Client: My target is CheD, a probable chemoreceptor glutamine deamidase from bacteria: MAQLICGVGDIVISNRPEDSIKTFALGSCVAVIFYAPELKIAGMAHVALPDSTVNVRKAEQKPGYFADTAISHLIRKLKGMGIKKNGQIWIKLAGGANMLDRNGQFSIGKRNVLAIRKHLWRFKLGAIAEDVGFNYSRTVSVCVNNGKIVITSPGRSPKVL

The starting design is a 91-residue minibinder: SKKKEKRKKKKLKAAERIAKKPEVSEPLAKAIKHLVKAFAKSNDLKELKKVFKRIEKWIEDQKDILSEEEFNIRKNRAYEIYAILFYFFNQ

How does it sit on the target?

Consultant: The binder's fourth helix runs from the target's Ile5 and Phe24, past its Gly27 to Cys29 loop, to its Leu49, Val54 and Ile108. The first helix lies against the target loop bearing Met99, Leu100 and Phe106. All structures and binding changes here are computed, and none is confirmed by measurement.

Client: Say we engineer Ile84Tyr into the binder. Gain, loss, or no real change in binding?

Consultant: No real change is predicted, so Ile84 stays. On the fourth helix, tyrosine keeps the contact with the target's Ile108 and trades Phe106 for Leu100. The binder shifts, and its gains and losses elsewhere may cancel out.

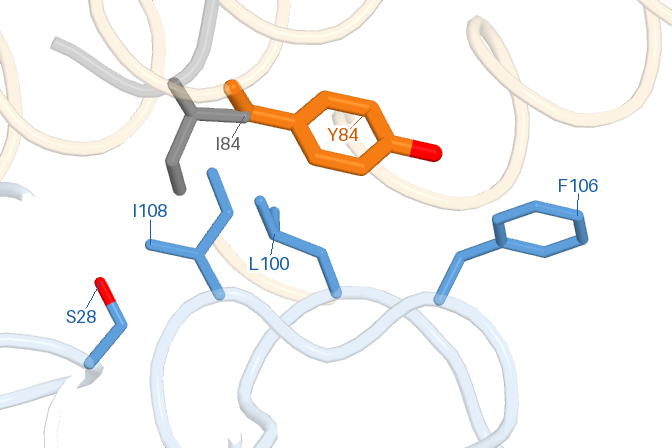
Ile84Tyr, with the old side chain gray, the new one orange, and target residues Ser28, Leu100, Phe106 and Ile108 blue. Dashes in these pictures mark polar contacts in a single prediction; the description keeps to bonds found in a majority of the models.

Client: Is the Lys11Leu variant an improvement over the starting design?

Consultant: Yes, a predicted improvement, and it becomes the working design. Both side chains reach from the first helix to the target's Phe106, but leucine probably gives that ring a better nonpolar partner. The binder's Pro22 also picks up the target's Pro154, and its Ile84 the target's Leu100.

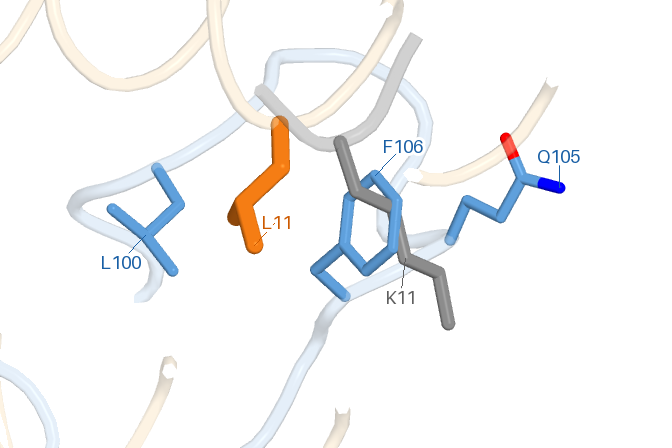
Lys11Leu beside the target's Leu100, Gln105 and Phe106.

Client: After Ala14Asp, does the binder bind more or less avidly?

Consultant: Less avidly, the prediction suggests. This first-helix position still touches the target's Leu100, but now puts a negative charge near its Asp101. With no hydrogen bond from the aspartate to compensate, repulsion may be the cost. The binder's Tyr87 also loses its hydrogen bond to the target's Arg111.

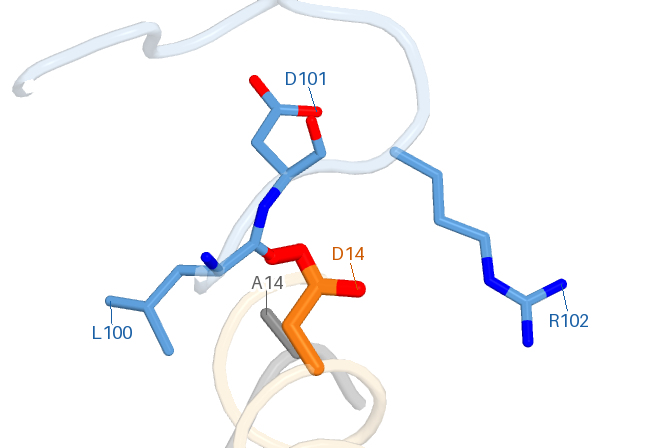
Ala14Asp beside the target's Leu100, Asp101 and Arg102.

Client: Suppose we introduce Ala83Ile. Gain, loss, or no real change?

Consultant: A predicted loss. Alanine on the fourth helix nestles against the target's Leu49 and Tyr65, while isoleucine keeps only Leu49. In this setting the branched side chain seems to add bulk without finding new partners, and contacts elsewhere slip.

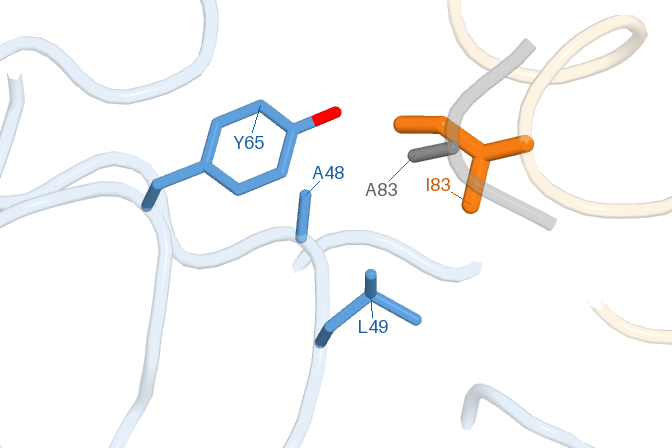
Ala83Ile with the target's Ala48, Leu49 and Tyr65.

Client: Is the Arg17Trp variant an improvement over the working design?

Consultant: No, it's predicted to be a step backward. Arginine on the first helix sits near the target's like-charged Arg102. Tryptophan removes that pairing and lies along the target's Met99 to Arg102, which sounds favorable. The binder's Phe88 loses touch with the target's Arg111, but the contacts don't really explain the result.

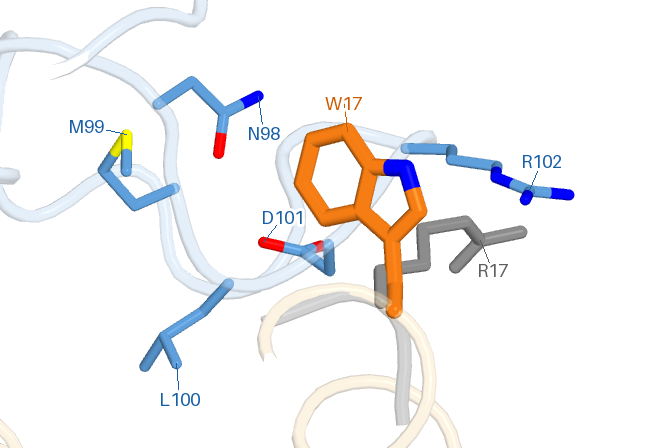
Arg17Trp along the target's Asn98 to Arg102.

Client: After Glu69Phe, is binding more or less avid?

Consultant: Far less avid, as modelled. Either residue, early in the fourth helix, rests on the target's Phe24, so the ring gains no new partner. Other binder contacts with the target's His46, Met99 and Pro154 disappear. The ring may disturb the overall seating, though the size of the loss is hard to explain.

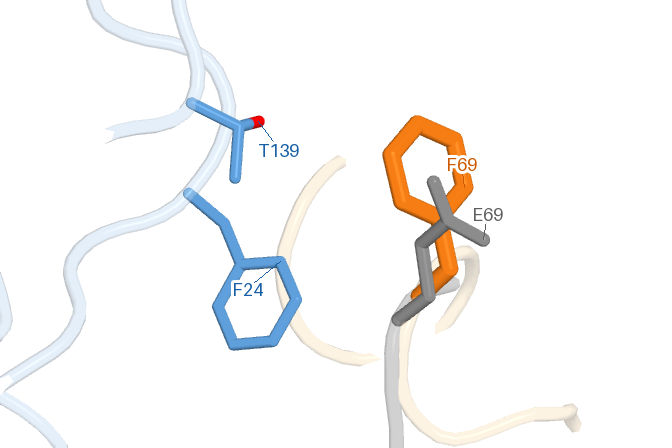
Glu69Phe with the target's Phe24 and Thr139.

Client: Say we combine Glu23Tyr, Arg77Tyr, Ile81Tyr and Ile84Val. Gain, loss, or no real change?

Consultant: A large predicted loss. Tyr23, in a binder loop, settles against the target's Ser137 and Pro154, which glutamate only grazes. On the fourth helix, Tyr81 gains the target's Leu100 and Val84 keeps isoleucine's partners. However, Tyr77 merely touches the target's Ala25, where arginine makes a backbone hydrogen bond. Losing that bond may matter, but no substitution can be blamed individually.

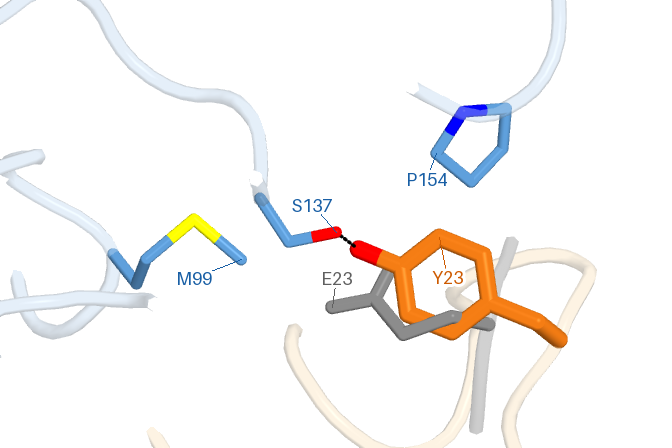
Glu23Tyr with the target's Met99, Ser137 and Pro154.

Client: Does the Ile73Met variant improve on the working design?

Consultant: No, it's a computed step backward. Both fourth-helix side chains touch the target's Ala25, and the binder's Pro22 loses the target's Pro154. Methionine is more flexible, so it may cost more to hold in place for the same contact.

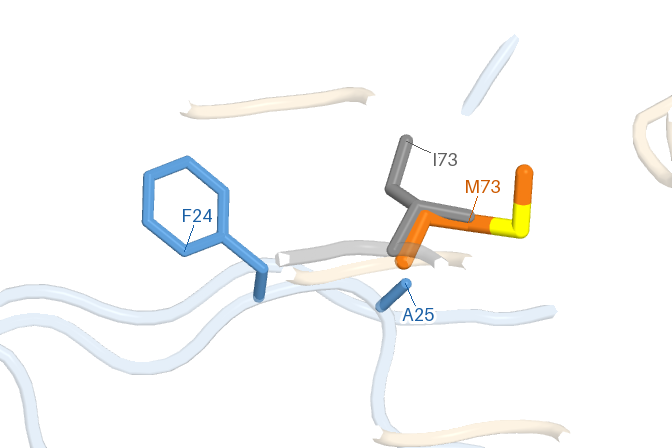
Ile73Met beside the target's Phe24 and Ala25.

Client: After Tyr79His, does the binder hold the target more or less avidly?

Consultant: More avidly, by the prediction, so His79 joins Leu11 in the working design. The smaller ring still meets the target's Val8. Nearby, the binder's Asn76 and Glu80 gain hydrogen bonds to the target backbone at Val8 and Gly27, respectively. Histidine perhaps lets the fourth helix settle more snugly.

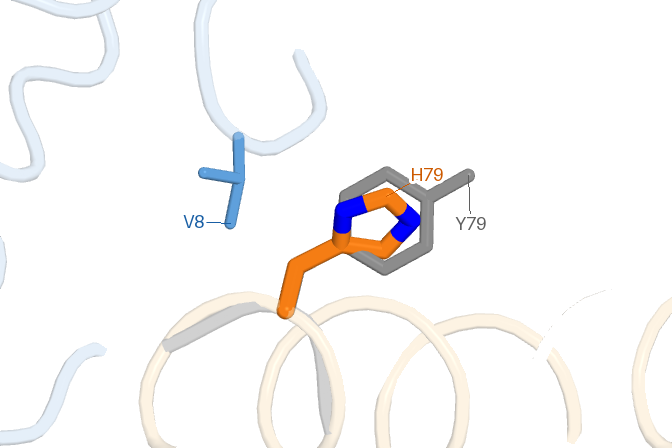
Tyr79His beside the target's Val8.

Client: Say we engineer in Asn76Gly. Gain, loss, or no real change?

Consultant: A large loss is predicted. From the fourth helix, asparagine hydrogen-bonds to the target backbone at Val8 and Phe24 and touches the target's His46. Glycine only brushes Val8. Removing the amide probably removes an anchor, and glycine also tends to destabilize helices.

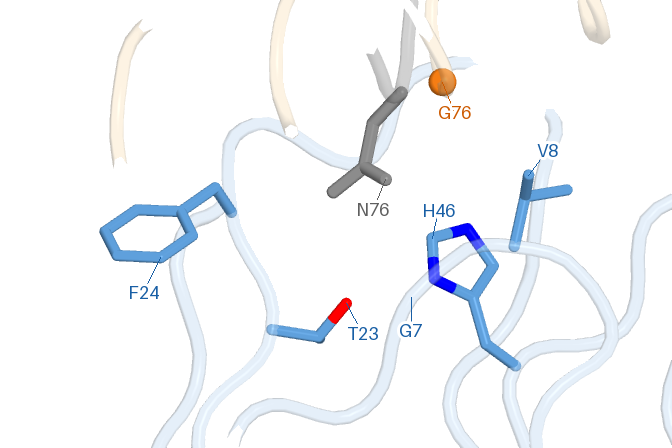
Asn76Gly with the target's Val8, Thr23, Phe24 and His46.

Client: Is a variant with Leu11Ala, Ala15Ile, Glu80Asp and Phe88Leu an improvement?

Consultant: No, it's a predicted step backward, and the binder shifts. On the first helix, Ala11 loses the target's Phe106 and Ile15 finds no lasting partner. On the fourth, Asp80 still hydrogen-bonds to the target's Ser28 but gives up Gly27 and Cys29, while Leu88 keeps the target's Phe106 but loses Ile108 and Arg111. Shorter reach is a plausible theme, though the effects can't be separated.

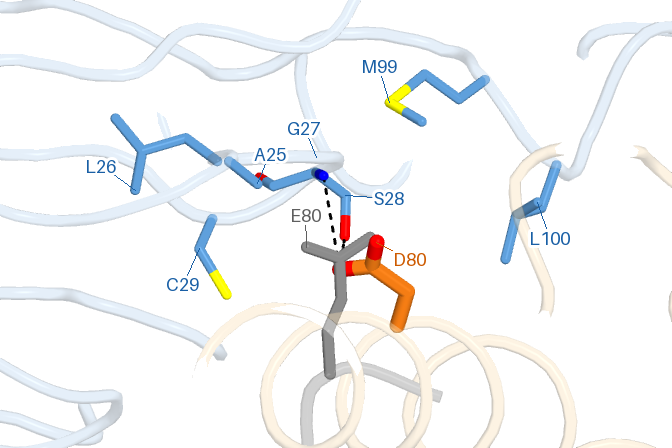
Glu80Asp beside the target's Ala25 to Cys29 stretch.

Client: After Ala14Asp, Ala83Ile, Ile84His and Asn90Ser together, is binding more or less avid?

Consultant: More avid, as modelled, and all four enter the working design. The binder's Asp14 remains near the target's Asp101, but here hydrogen-bonds to its Arg102 backbone. Ile83 meets the target's Ala48, Leu49 and Ile108, a nonpolar patch that suits it. His84 keeps the target's Leu100 and Ile108, and Ser90, near the fourth helix's end, gains the target's Val54.

Ala14Asp and Ala83Ile each weaken predicted binding alone, in a design that also lacks His79. Their fit apparently depends on their neighbors, and no single substitution earns the credit.

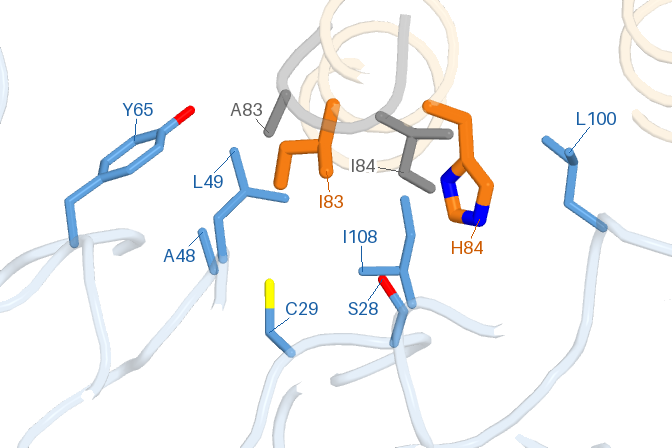
Ala83Ile and Ile84His with the target's Ala48, Leu49, Tyr65, Leu100 and Ile108.

Client: Suppose we add Lys10Leu, Glu80Asn, Ile81Trp and His84Val. Gain, loss, or no real change?

Consultant: A large computed loss. The binder's Leu10 and Trp81 reach nothing new, and its Val84 loses the target's Ile108. Asn80 bonds to the target's Ala25 backbone, abandoning glutamate's hydrogen bonds to the Ser28 side chain and backbone. A shorter, neutral amide may suit that loop poorly, although the other substitutions could contribute.

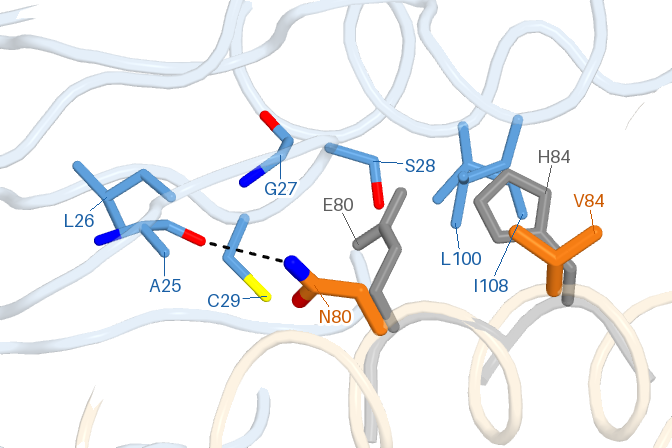
Glu80Asn and His84Val with the target's Ala25, Gly27, Ser28, Leu100 and Ile108.

Client: Is the variant with Lys10Arg, Asp14Glu, Lys49Tyr and Tyr87Asn an improvement?

Consultant: No, it's predicted to be a long step backward. The binder's Tyr87 spans the target's Leu49, Phe106 and Ile108, whereas small, polar asparagine keeps only Phe106. Glu14 loses aspartate's bond to the target's Arg102 backbone. Neither Arg10 nor Tyr49, on the binder's third helix, holds a contact. Uncovering the nonpolar patch and losing that bond may both count.

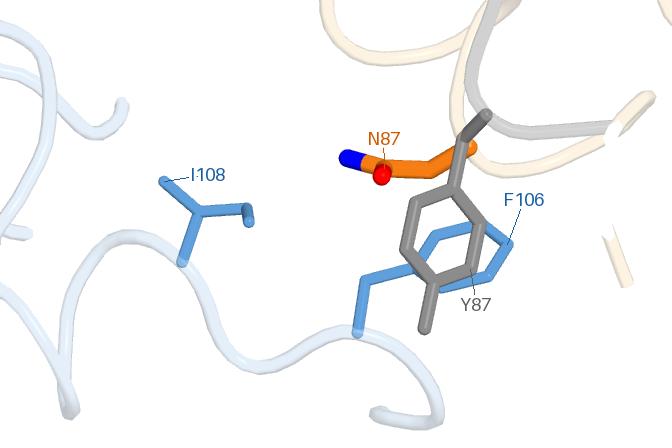
Tyr87Asn near the target's Phe106 and Ile108, with the old binder laid onto the new pose.

Client: After Phe86Leu, does it bind more or less avidly?

Consultant: Less avidly, the prediction suggests. Late in the fourth helix, phenylalanine reaches the target's Leu49, Val54 and Asn55. Leucine holds none of them, probably because it lacks the ring's reach and breadth. The binder's Ser90 also comes away from the target's Val54.

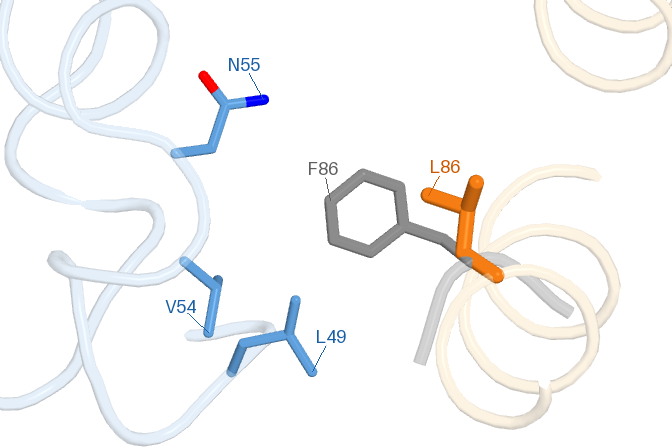
Phe86Leu with the target's Leu49, Val54 and Asn55.

Client: Say we engineer in Lys10His. Gain, loss, or no real change?

Consultant: No real change is expected, so Lys10 stays. From the first helix, lysine skims the target's Asn103 and Gln105, while histidine hydrogen-bonds to Asn103. That bond may do little more than replace one with water.

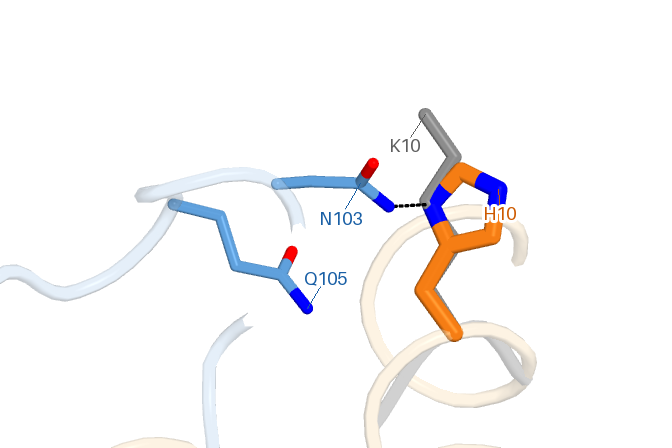
Lys10His beside the target's Asn103 and Gln105.

Client: Which design comes out best overall?

Consultant: The one carrying Lys11Leu, Ala14Asp, Tyr79His, Ala83Ile, Ile84His and Asn90Ser. It is predicted to bind far better than the start, and its interface is modelled with confidence. Its sequence is: SKKKEKRKKKLLKDAERIAKKPEVSEPLAKAIKHLVKAFAKSNDLKELKKVFKRIEKWIEDQKDILSEEEFNIRKNRAHEIYIHLFYFFSQ

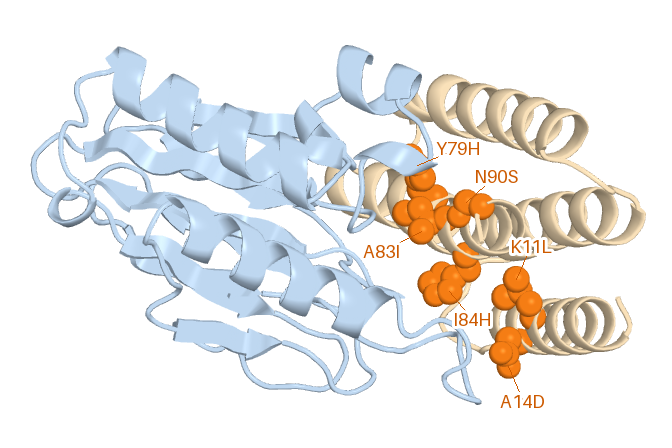
The final complex, with the target pale blue, the binder pale orange, and side chains that differ from the start as orange spheres.

Client: So what does this target want from a binder?

Consultant: The predictions favor a fourth helix with polar anchors in its middle: Asn76 bonding to the target's Phe24 backbone, Glu80 to its Ser28, and His79 beside its Val8 and Tyr65. Farther along, they favor the binder's aromatic Phe86, Tyr87 and Phe88 over the target's Leu49, Val54, Phe106 and Ile108. Of those rings, only Phe86 is tested alone, and the case for Glu80 also rests on combined substitutions.

On the first helix, they favor nonpolar Leu11 against the target's Phe106. The binder's Asp14, Ile83, His84 and Ser90 are supported only as a set. The predictions argue against shortening the polar anchors at 76 and 80, shrinking those three rings, or giving the binder Trp17, Phe69 or Met73. Extra bulk or an extra hydrogen bond does not by itself improve predicted binding.